The binder, a nanobody, covered a surface of a bacterial four helix bundle protein formed by two helices and the loop joining them. Acidic, basic and hydrophobic side chains lay close together there.

Target sequence: MSYEHKDLAQGRWGKLSFLEQMANIGNEVGRALNWRAKQNPVYSQQALERSFELIDLTLDSVKGFARLRELARLREVIADYFLGTNQFGSTERSLRKYFLSFTYAARRNH

Starting nanobody: QVQLQESGGGSVQPGGSLTLSCAASGYKSDLIIEGWFRQAPGKENEGVAAIGRSGGSKTYADSVKGRFTISRDNAKDTVYLRMNSLKPEDTAIYYCASLMGRYRRQPVGWYWGQGTQVTVSS

Predicted starting complex, target first:
């Protein structure tokens, strides 16, 4: 699915909690990892781009420099892993683990 | 690559005002966030204010809320930091910074200006 999905572009994203936004970003990163493991770089890149679009939506509305710094660092880490030289030393497991806590927290609040 | 040029720094007395400008040139299509950061001698770099690419979302450090205002003039590709009620604690080098996204012609990450000095003293 494209970030250009009309429901998200029409402001539905802003109605989600921060935890829910992070869980959705993690789903796209997970999809990018899954397609990379299956050696399908086209689908991996598409999911990666969706994750960046969602991160950028969250960045545009985030309050406070603590969350801004966290999201900006996350964006750099993901780009480094998929598109760069992995200077941050990420692994598939570390990326999945980072997002797993948000998915759990978002489900607990429902 | 994007190039950032700060201006407007200087010396003022406590309670005074300054407006910093950050002119951006070069390739800007993947801009996500523009902002101001500062570093006082012996202190860590800290975020001061940031504005999203839509121009409506703004973030401020707690220490400057109510005193500083960030804004953007898209026609001039310029971001402003209006600083009012300045205190000696605001003395620092102020850096303009841009967070660039996924554009393939330049690395993802923060791009920085050279900095402009702001000094608040009697």
């Amino acid at each position: 699915m494209s970030y250009e999905h009309k429901d998200l572009a029409q402001g539905r994203w802003g109605k989600l909690s921060f935890l829910e936004q992070m869980a959705n970003i993690g789903n796209e990163v997970g999809r990018a990892l899954n397609w990379r493991a299956k050696q399908n770089p086209v689908y991996s890149q598409q999911a990666l781009e969706r994750s960046f679009e969602l991160i950028d939506l969250t960045l545009d509305s985030v309050k406070g420099f603590a969350r801004l710094r966290e999201l900006a660092r996350l964006r750099e880490v993901i780009a480094d892993y998929f598109l760069g030289t992995n200077q941050f030393g990420s692994t598939e497991r570390s990326l999945r683990k980072y997002f797993l806590s948000f998915t759990y927290a978002a489900r607990r609040n429902h | 690559q994007v190039q950032l040029q700060e201006s407007g720094g200087g010396s003022v007395q406590p309670g005074g005002s300054l407006t910093l400008s950050c002119a951006a040139s070069g390739y800007k299509s993947d801009l996500i966030i523009e902002g101001w950061f500062r570093q006082a001698p012996g202190k860590e770099n800290e975020g001061v204010a940031a504005i999203g690419r839509s121009g409506g979302s703004k973030t401020y450090a707690d220490s400057v809320k109510g005193r500083f205002t960030i804004s953007r003039d898209n026609a001039k590709d310029t971001v402003y930091l209006r600083m009012n009620s300045l205190k000696p604690e605001d003395t620092a080098i102020y850096y303009c910074a841009s967070l660039m996204g996924r554009y393939r012609r330049q690395p993802v990450g923060w791009y920085w200006g050279q900095g402009t000095q702001v000094t608040v003293s009697s």

All structures and outcomes here came from computation, and no affinity was measured. Numbering is sequential along each chain rather than by an antibody scheme.

In the starting design, the first baseline, CDR1 rested on target L59 and CDR2 hydrogen-bonded to target D60. Binder F37, A50 and T59 gathered around target F65, while CDR3 formed salt bridges with target E49 and E53. Each round changed the baseline, the best design up to that point.

## Round 1: I33L/S57K

The change I33L/S57K was predicted to diminish binding. In the baseline, I33 of CDR1 had leaned on target L59, and S57 of CDR2 had hydrogen-bonded to the backbone of target D60. The variant could not be placed reliably, so neither change could be singled out.

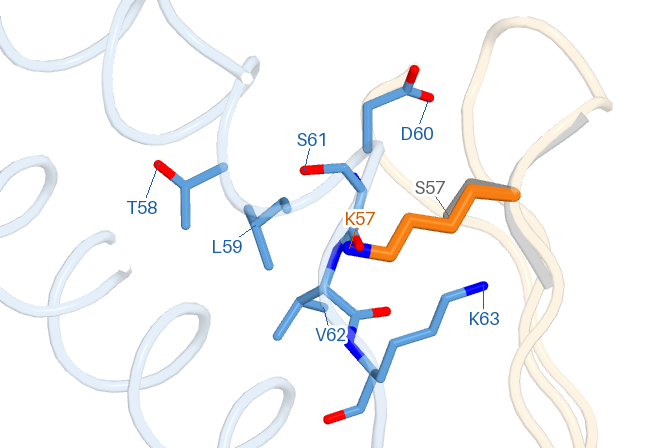
S57K laid onto the earlier pose near target D60, S61 and K63, with the old side chain gray, the new orange and target residues blue. Here and below, any dashes link polar atoms that lie close in one sampled model; a bond that most other predictions lack is treated as absent in the text.

## Round 2: T59S/R102V/V108L/G109A

With T59S/R102V/V108L/G109A, predicted affinity was lower. Binder T59 had lain against target G64 and F65, and binder R102 had paired with target E53. Losing a methyl group and a charge could have weakened these contacts, but no dependable pose emerged to confirm it.

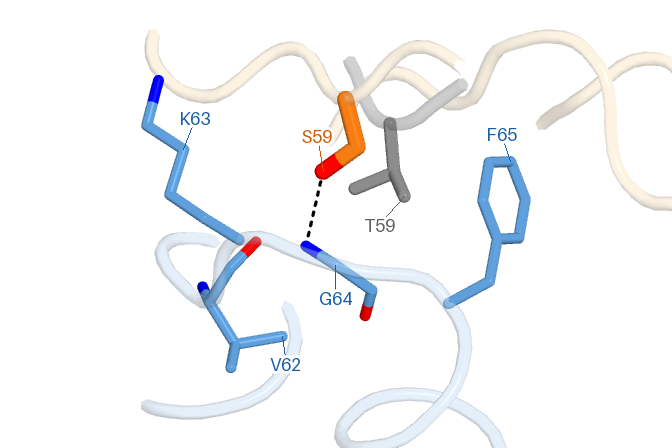
T59S beside target V62, K63, G64 and F65.

## Round 3: G55S

G55S, in CDR2, brought a large predicted gain and became the baseline. Glycine had made no lasting contact, whereas serine hydrogen-bonded to both the side chain and backbone of target D60. Its neighbours rearranged: binder S54, S57 and T59 gave up hydrogen bonds, while S57 and the K58 backbone found new ones with target K63. A small hydroxyl side chain suits a carboxylate, and here it probably helped seat the whole loop.

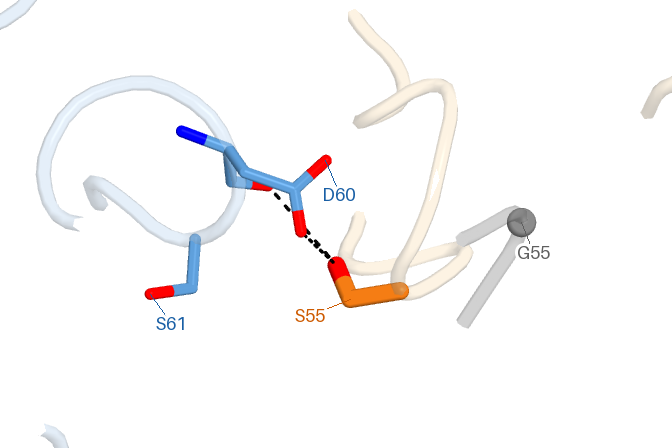
G55S near target D60 and S61, with the old binder laid onto the new pose.

## Round 4: S54Y/S55Q/G101W/R104K

After S54Y/S55Q/G101W/R104K, predicted affinity fell. Binder Q55 held target D60 through its backbone alone, and binder S57 lost its bond to target K63. The new aromatic rings found partners, Y54 at target D60 and W101 at target F52 and R75, but apparently did not offset the polar losses.

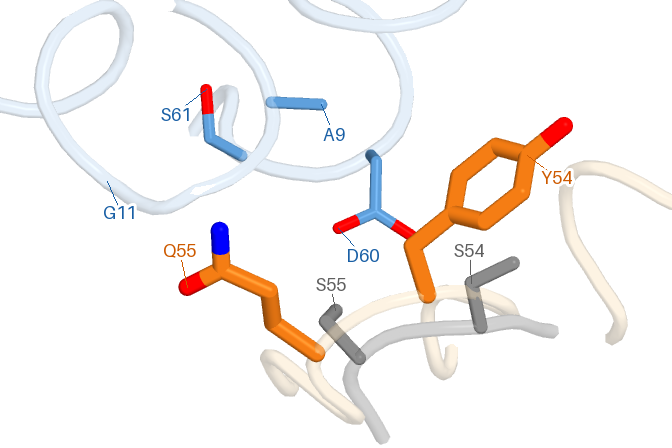
S55Q and S54Y near target A9, D60 and S61.

## Round 5: I33K/S55V

I33K/S55V left predicted affinity about level, and the baseline stayed. Valine, lacking a hydroxyl, kept only a backbone bond to target D60. Binder K33, however, reached the backbone of target L59, D60 and V62, and binder S54 regained a bond to D60. These additions may have compensated for the missing serine.

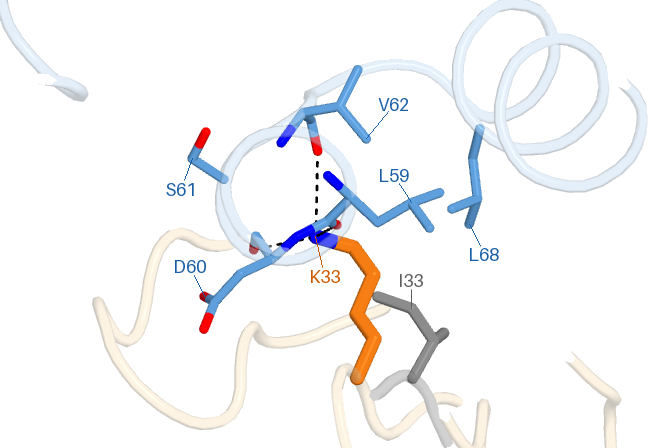
I33K among target L59, D60, V62 and L68.

## Round 6: S54R/G101R

S54R/G101R was predicted to boost binding and was carried forward. Both positions had engaged the target only through their backbones. Now binder R54 formed a salt bridge with target D60, and binder R101 another with target D56. Matching these acids seemingly outweighed placing R101 near the like charge of target R75, although the two changes were not separated.

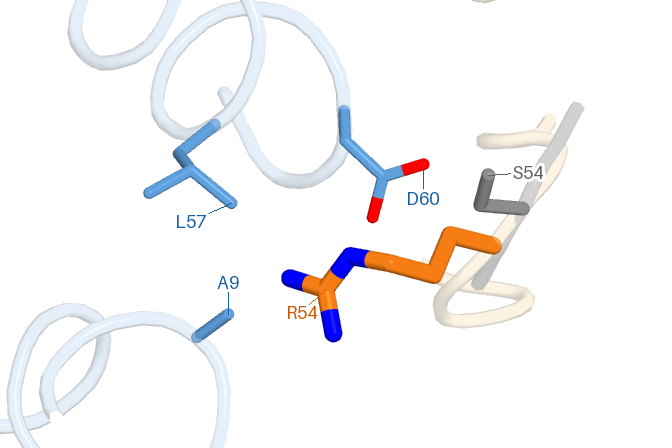
S54R beside target A9, L57 and D60.

## Round 7: R54K/S55H/S57N/L99P

R54K/S55H/S57N/L99P gave a predicted loss, and the pose shifted. Binder K54 lacked the salt bridge to target D60, the bulkier H55 only grazed that aspartate, and N57 made no hydrogen bond to target K63. In CDR3, proline lost the leucine's contact with target L59.

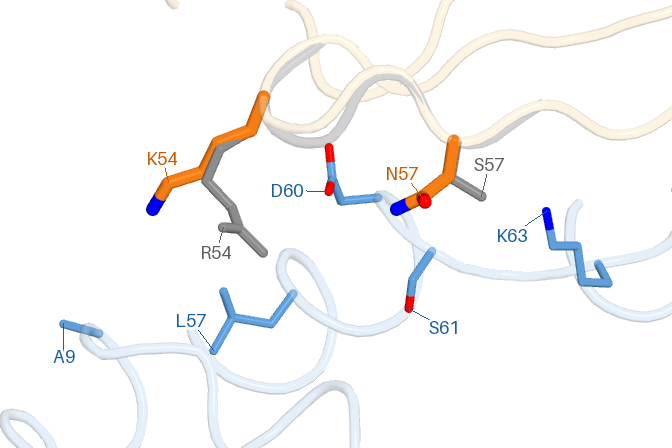
S57N and R54K near target D60, S61 and K63.

## Round 8: A50F/R54Q/S55T/S57K

For A50F/R54Q/S55T/S57K, predicted affinity was far lower, and no credible pose was found. Phenylalanine may have crowded target F65, where alanine had fitted. The other changes replaced side chains bonded to target D60 and K63, so the cause remained open.

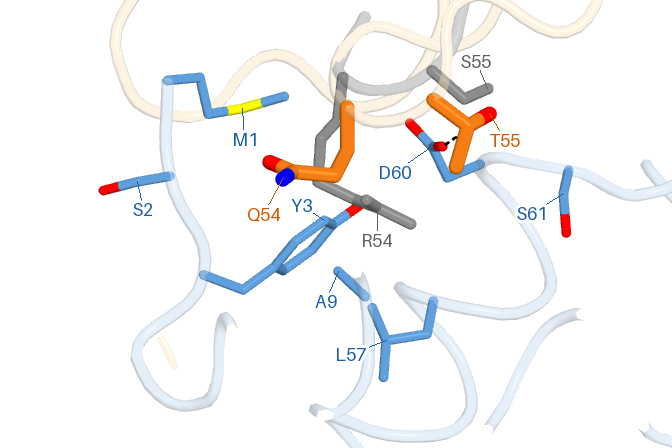
R54Q and S55T near target A9, D60 and S61.

## Round 9: A50P/R101S

A50P/R101S produced a large predicted loss. Binder S101 hydrogen-bonded to target D56 and R75 but could not form the salt bridge. Binder P50 touched target F65 and L68, while binder T59 lost its hold on target G64 and F65. Either the missing charge or a disturbance of CDR2 by proline could have been responsible.

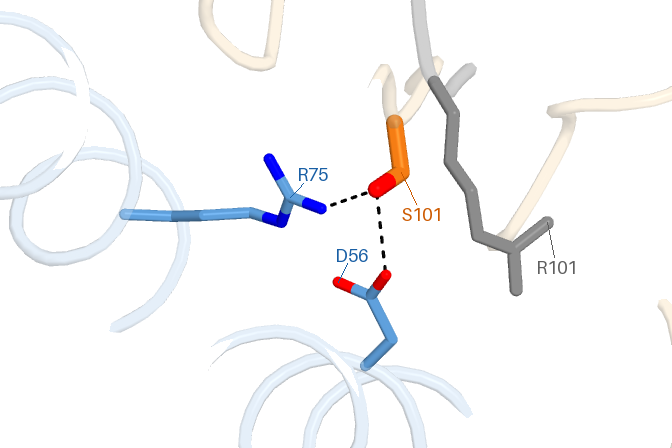
R101S with target D56 and R75.

## Round 10: R53G/R54Y/S55D/L99Y

With R53G/R54Y/S55D/L99Y, predicted affinity fell steeply. The variant's placement was too uncertain for contacts to be read. Removing two arginines and adding an acid beside target D60 plausibly caused repulsion, and tyrosine may have fitted poorly against target L59 and A72.

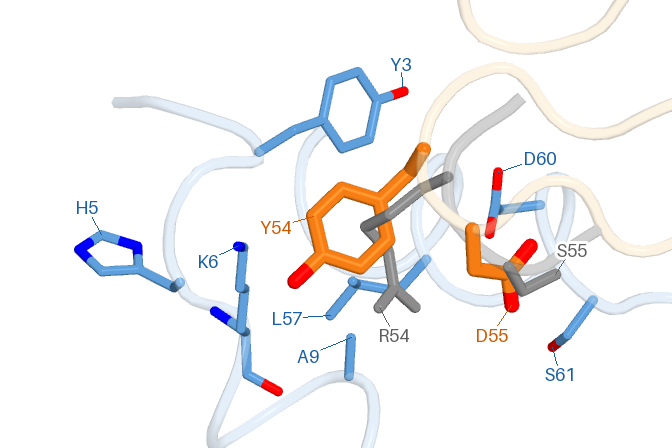
R54Y and S55D near target A9, D60 and S61.

## Round 11: K58T/R104I/R105L/V108L

Following K58T/R104I/R105L/V108L, predicted affinity rose, and the variant became the baseline. Binder R104 had had no stable partner, but I104 lay across target E49, F52 and E53, with its backbone bonded to target R75. Binder L105 exchanged the arginine's backbone bond to R75 for packing against target Q45, L48, E49, F52 and L83. Binder T58 and L108 kept their predecessors' contacts. Burial of the nonpolar patch around target F52 was therefore the likeliest explanation.

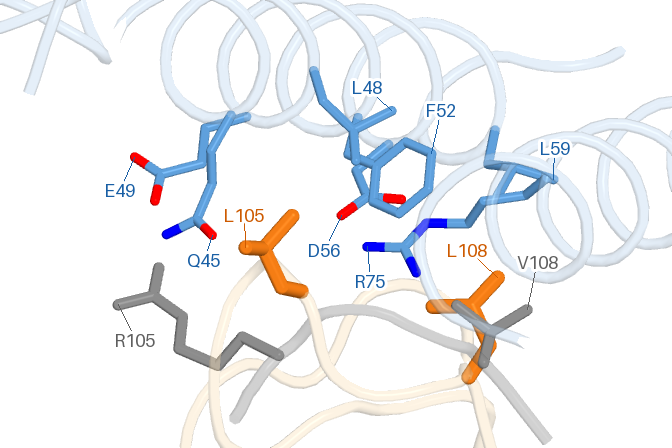
R105L and V108L with target L48, E49, F52 and R75.

## Round 12: Q106S

Q106S was predicted to diminish binding. The glutamine's backbone had hydrogen-bonded to target R75, whereas serine made no persistent contact. Because the lost bond belonged to the main chain, the side chain probably mattered indirectly, by shaping CDR3.

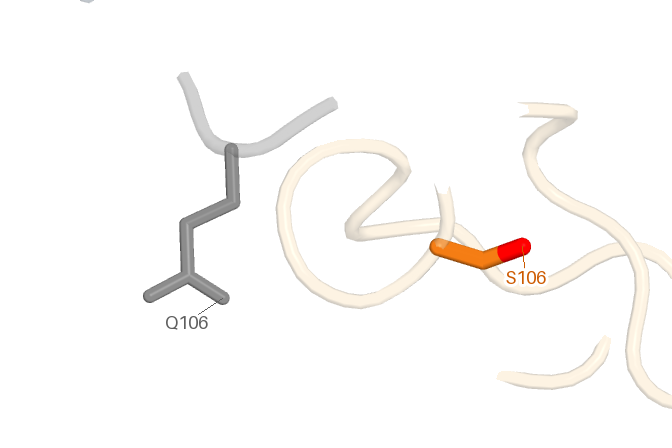
Q106S, with the old binder laid onto the new pose and no target residue near enough to draw.

## Round 13: R53N/S55R/S57N/P107Q

R53N/S55R/S57N/P107Q left predicted affinity much lower. The long arginine at binder position 55 abandoned target D60 for target A9 and Q10, and binder N57 lacked the bond to target K63. In CDR3, I104 also came away from target E49 and F52.

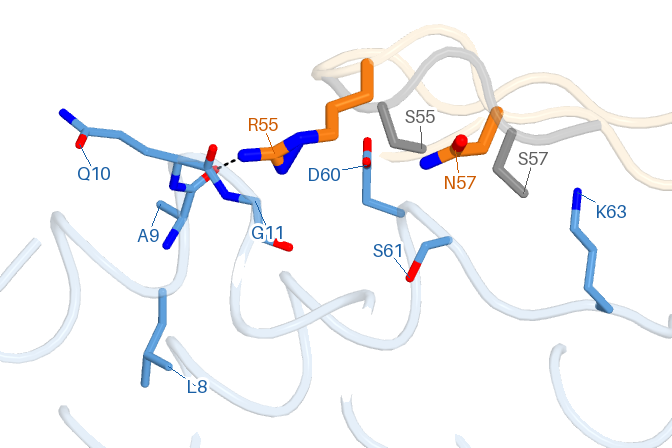
S55R and S57N near target A9, Q10, D60 and K63.

## Round 14: K28T/R53A/S57T/G109T

K28T/R53A/S57T/G109T made little difference to predicted affinity and was not adopted. Binder positions 28 and 109 had no regular contact before or after. Binder A53 preserved the backbone bond to target D60, and T57 rested against target K63 instead of hydrogen-bonding to it.

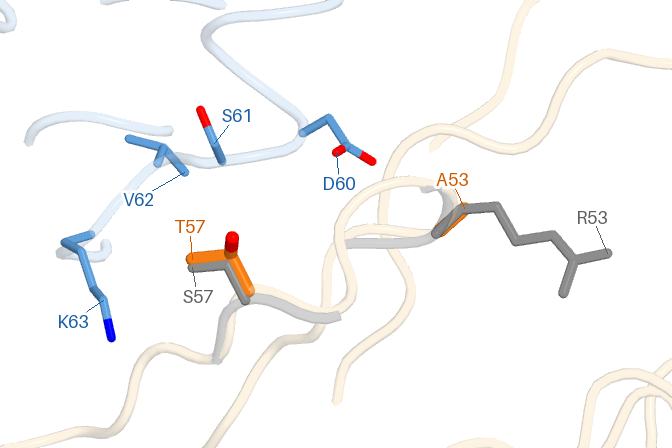
S57T and R53A beside target D60, S61 and K63.

## Round 15: S57H/L108E

S57H/L108E was predicted to diminish binding greatly. Binder E108 gained a salt bridge with target R75, but H57 lost the hydrogen bond to target K63, and binder I32 and T59 lost packing contacts. Histidine may have unsettled CDR2, or the glutamate may have been costly to bury near target D56 and E76.

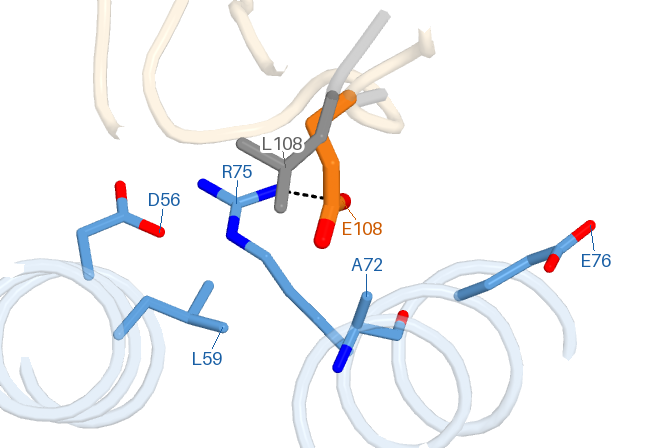
L108E among target D56, L59, R75 and E76.

## Round 16: R54Q/L105V

R54Q/L105V resulted in a predicted loss. By this stage binder R54 showed only a backbone bond to target D60, which glutamine retained. The shorter V105 still touched target F52 and L83 but no longer reached Q45, L48 or E49, making it the more probable cause.

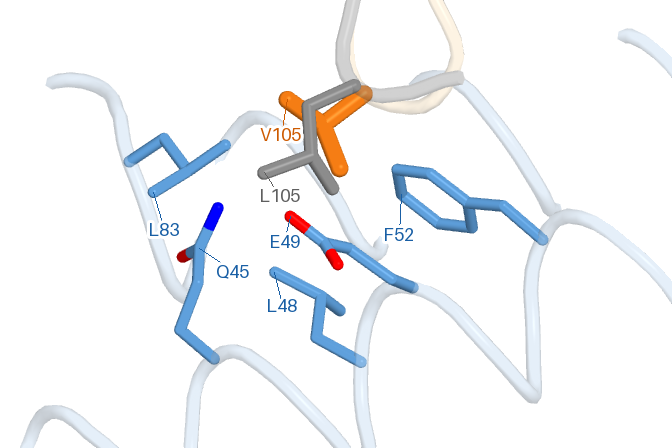
L105V with target Q45, L48, E49, F52 and L83.

## Round 17: S55P

With S55P, predicted affinity fell sharply. Proline has neither a hydroxyl nor a backbone NH, and this position lost all its bonds to target D60. Binder S57 also parted from target S61 and K63, suggesting that the disruption spread along CDR2.

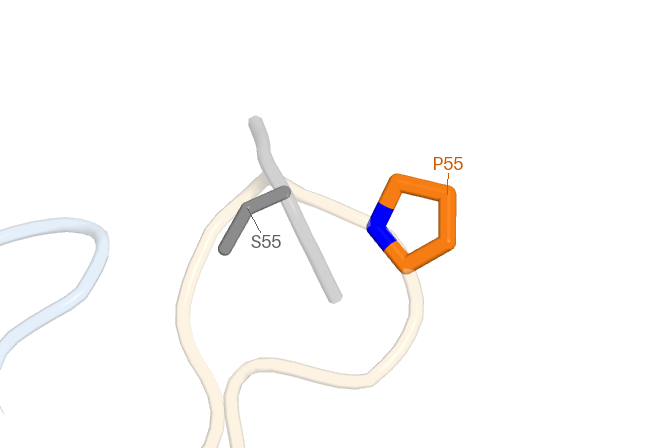
S55P, with the old binder laid onto the new pose and no target residue within drawing range.

## What the predictions favored

The best design came from round 11. It carried S54R/G55S/K58T/G101R/R104I/R105L/V108L and had a confidently modelled interface, with far higher predicted affinity than the start.

Final nanobody: QVQLQESGGGSVQPGGSLTLSCAASGYKSDLIIEGWFRQAPGKENEGVAAIGRRSGSTTYADSVKGRFTISRDNAKDTVYLRMNSLKPEDTAIYYCASLMRRYILQPLGWYWGQGTQVTVSS

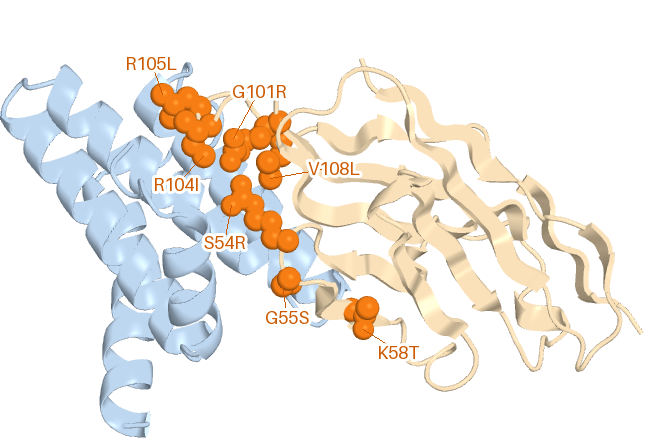
The final complex, with the target pale blue, the binder pale orange and side chains differing from the start as orange spheres.

The predictions favored a CDR2 anchored on target D60 and K63, with serine at binder position 55 and serine or threonine at 57. In CDR3 they favored arginine at 101, facing target D56, and aliphatic side chains at 104 and 105 long enough to cover the patch around target F52. Binder Q106 and L108 held target R75, while I32, I33, F37, A50 and T59 covered target L59 and F65. Binder positions 53 and 54 ultimately made contact through their backbones.

The clearest things to avoid were proline at binder position 55 and serine at 106. Combined changes also argued, less directly, against bulky or acidic residues at 55, larger residues at 50 and 57, a shorter one at 105 and glutamate at 108. New contacts elsewhere seldom made up for a loosened hold on target D60 and the loop beside it.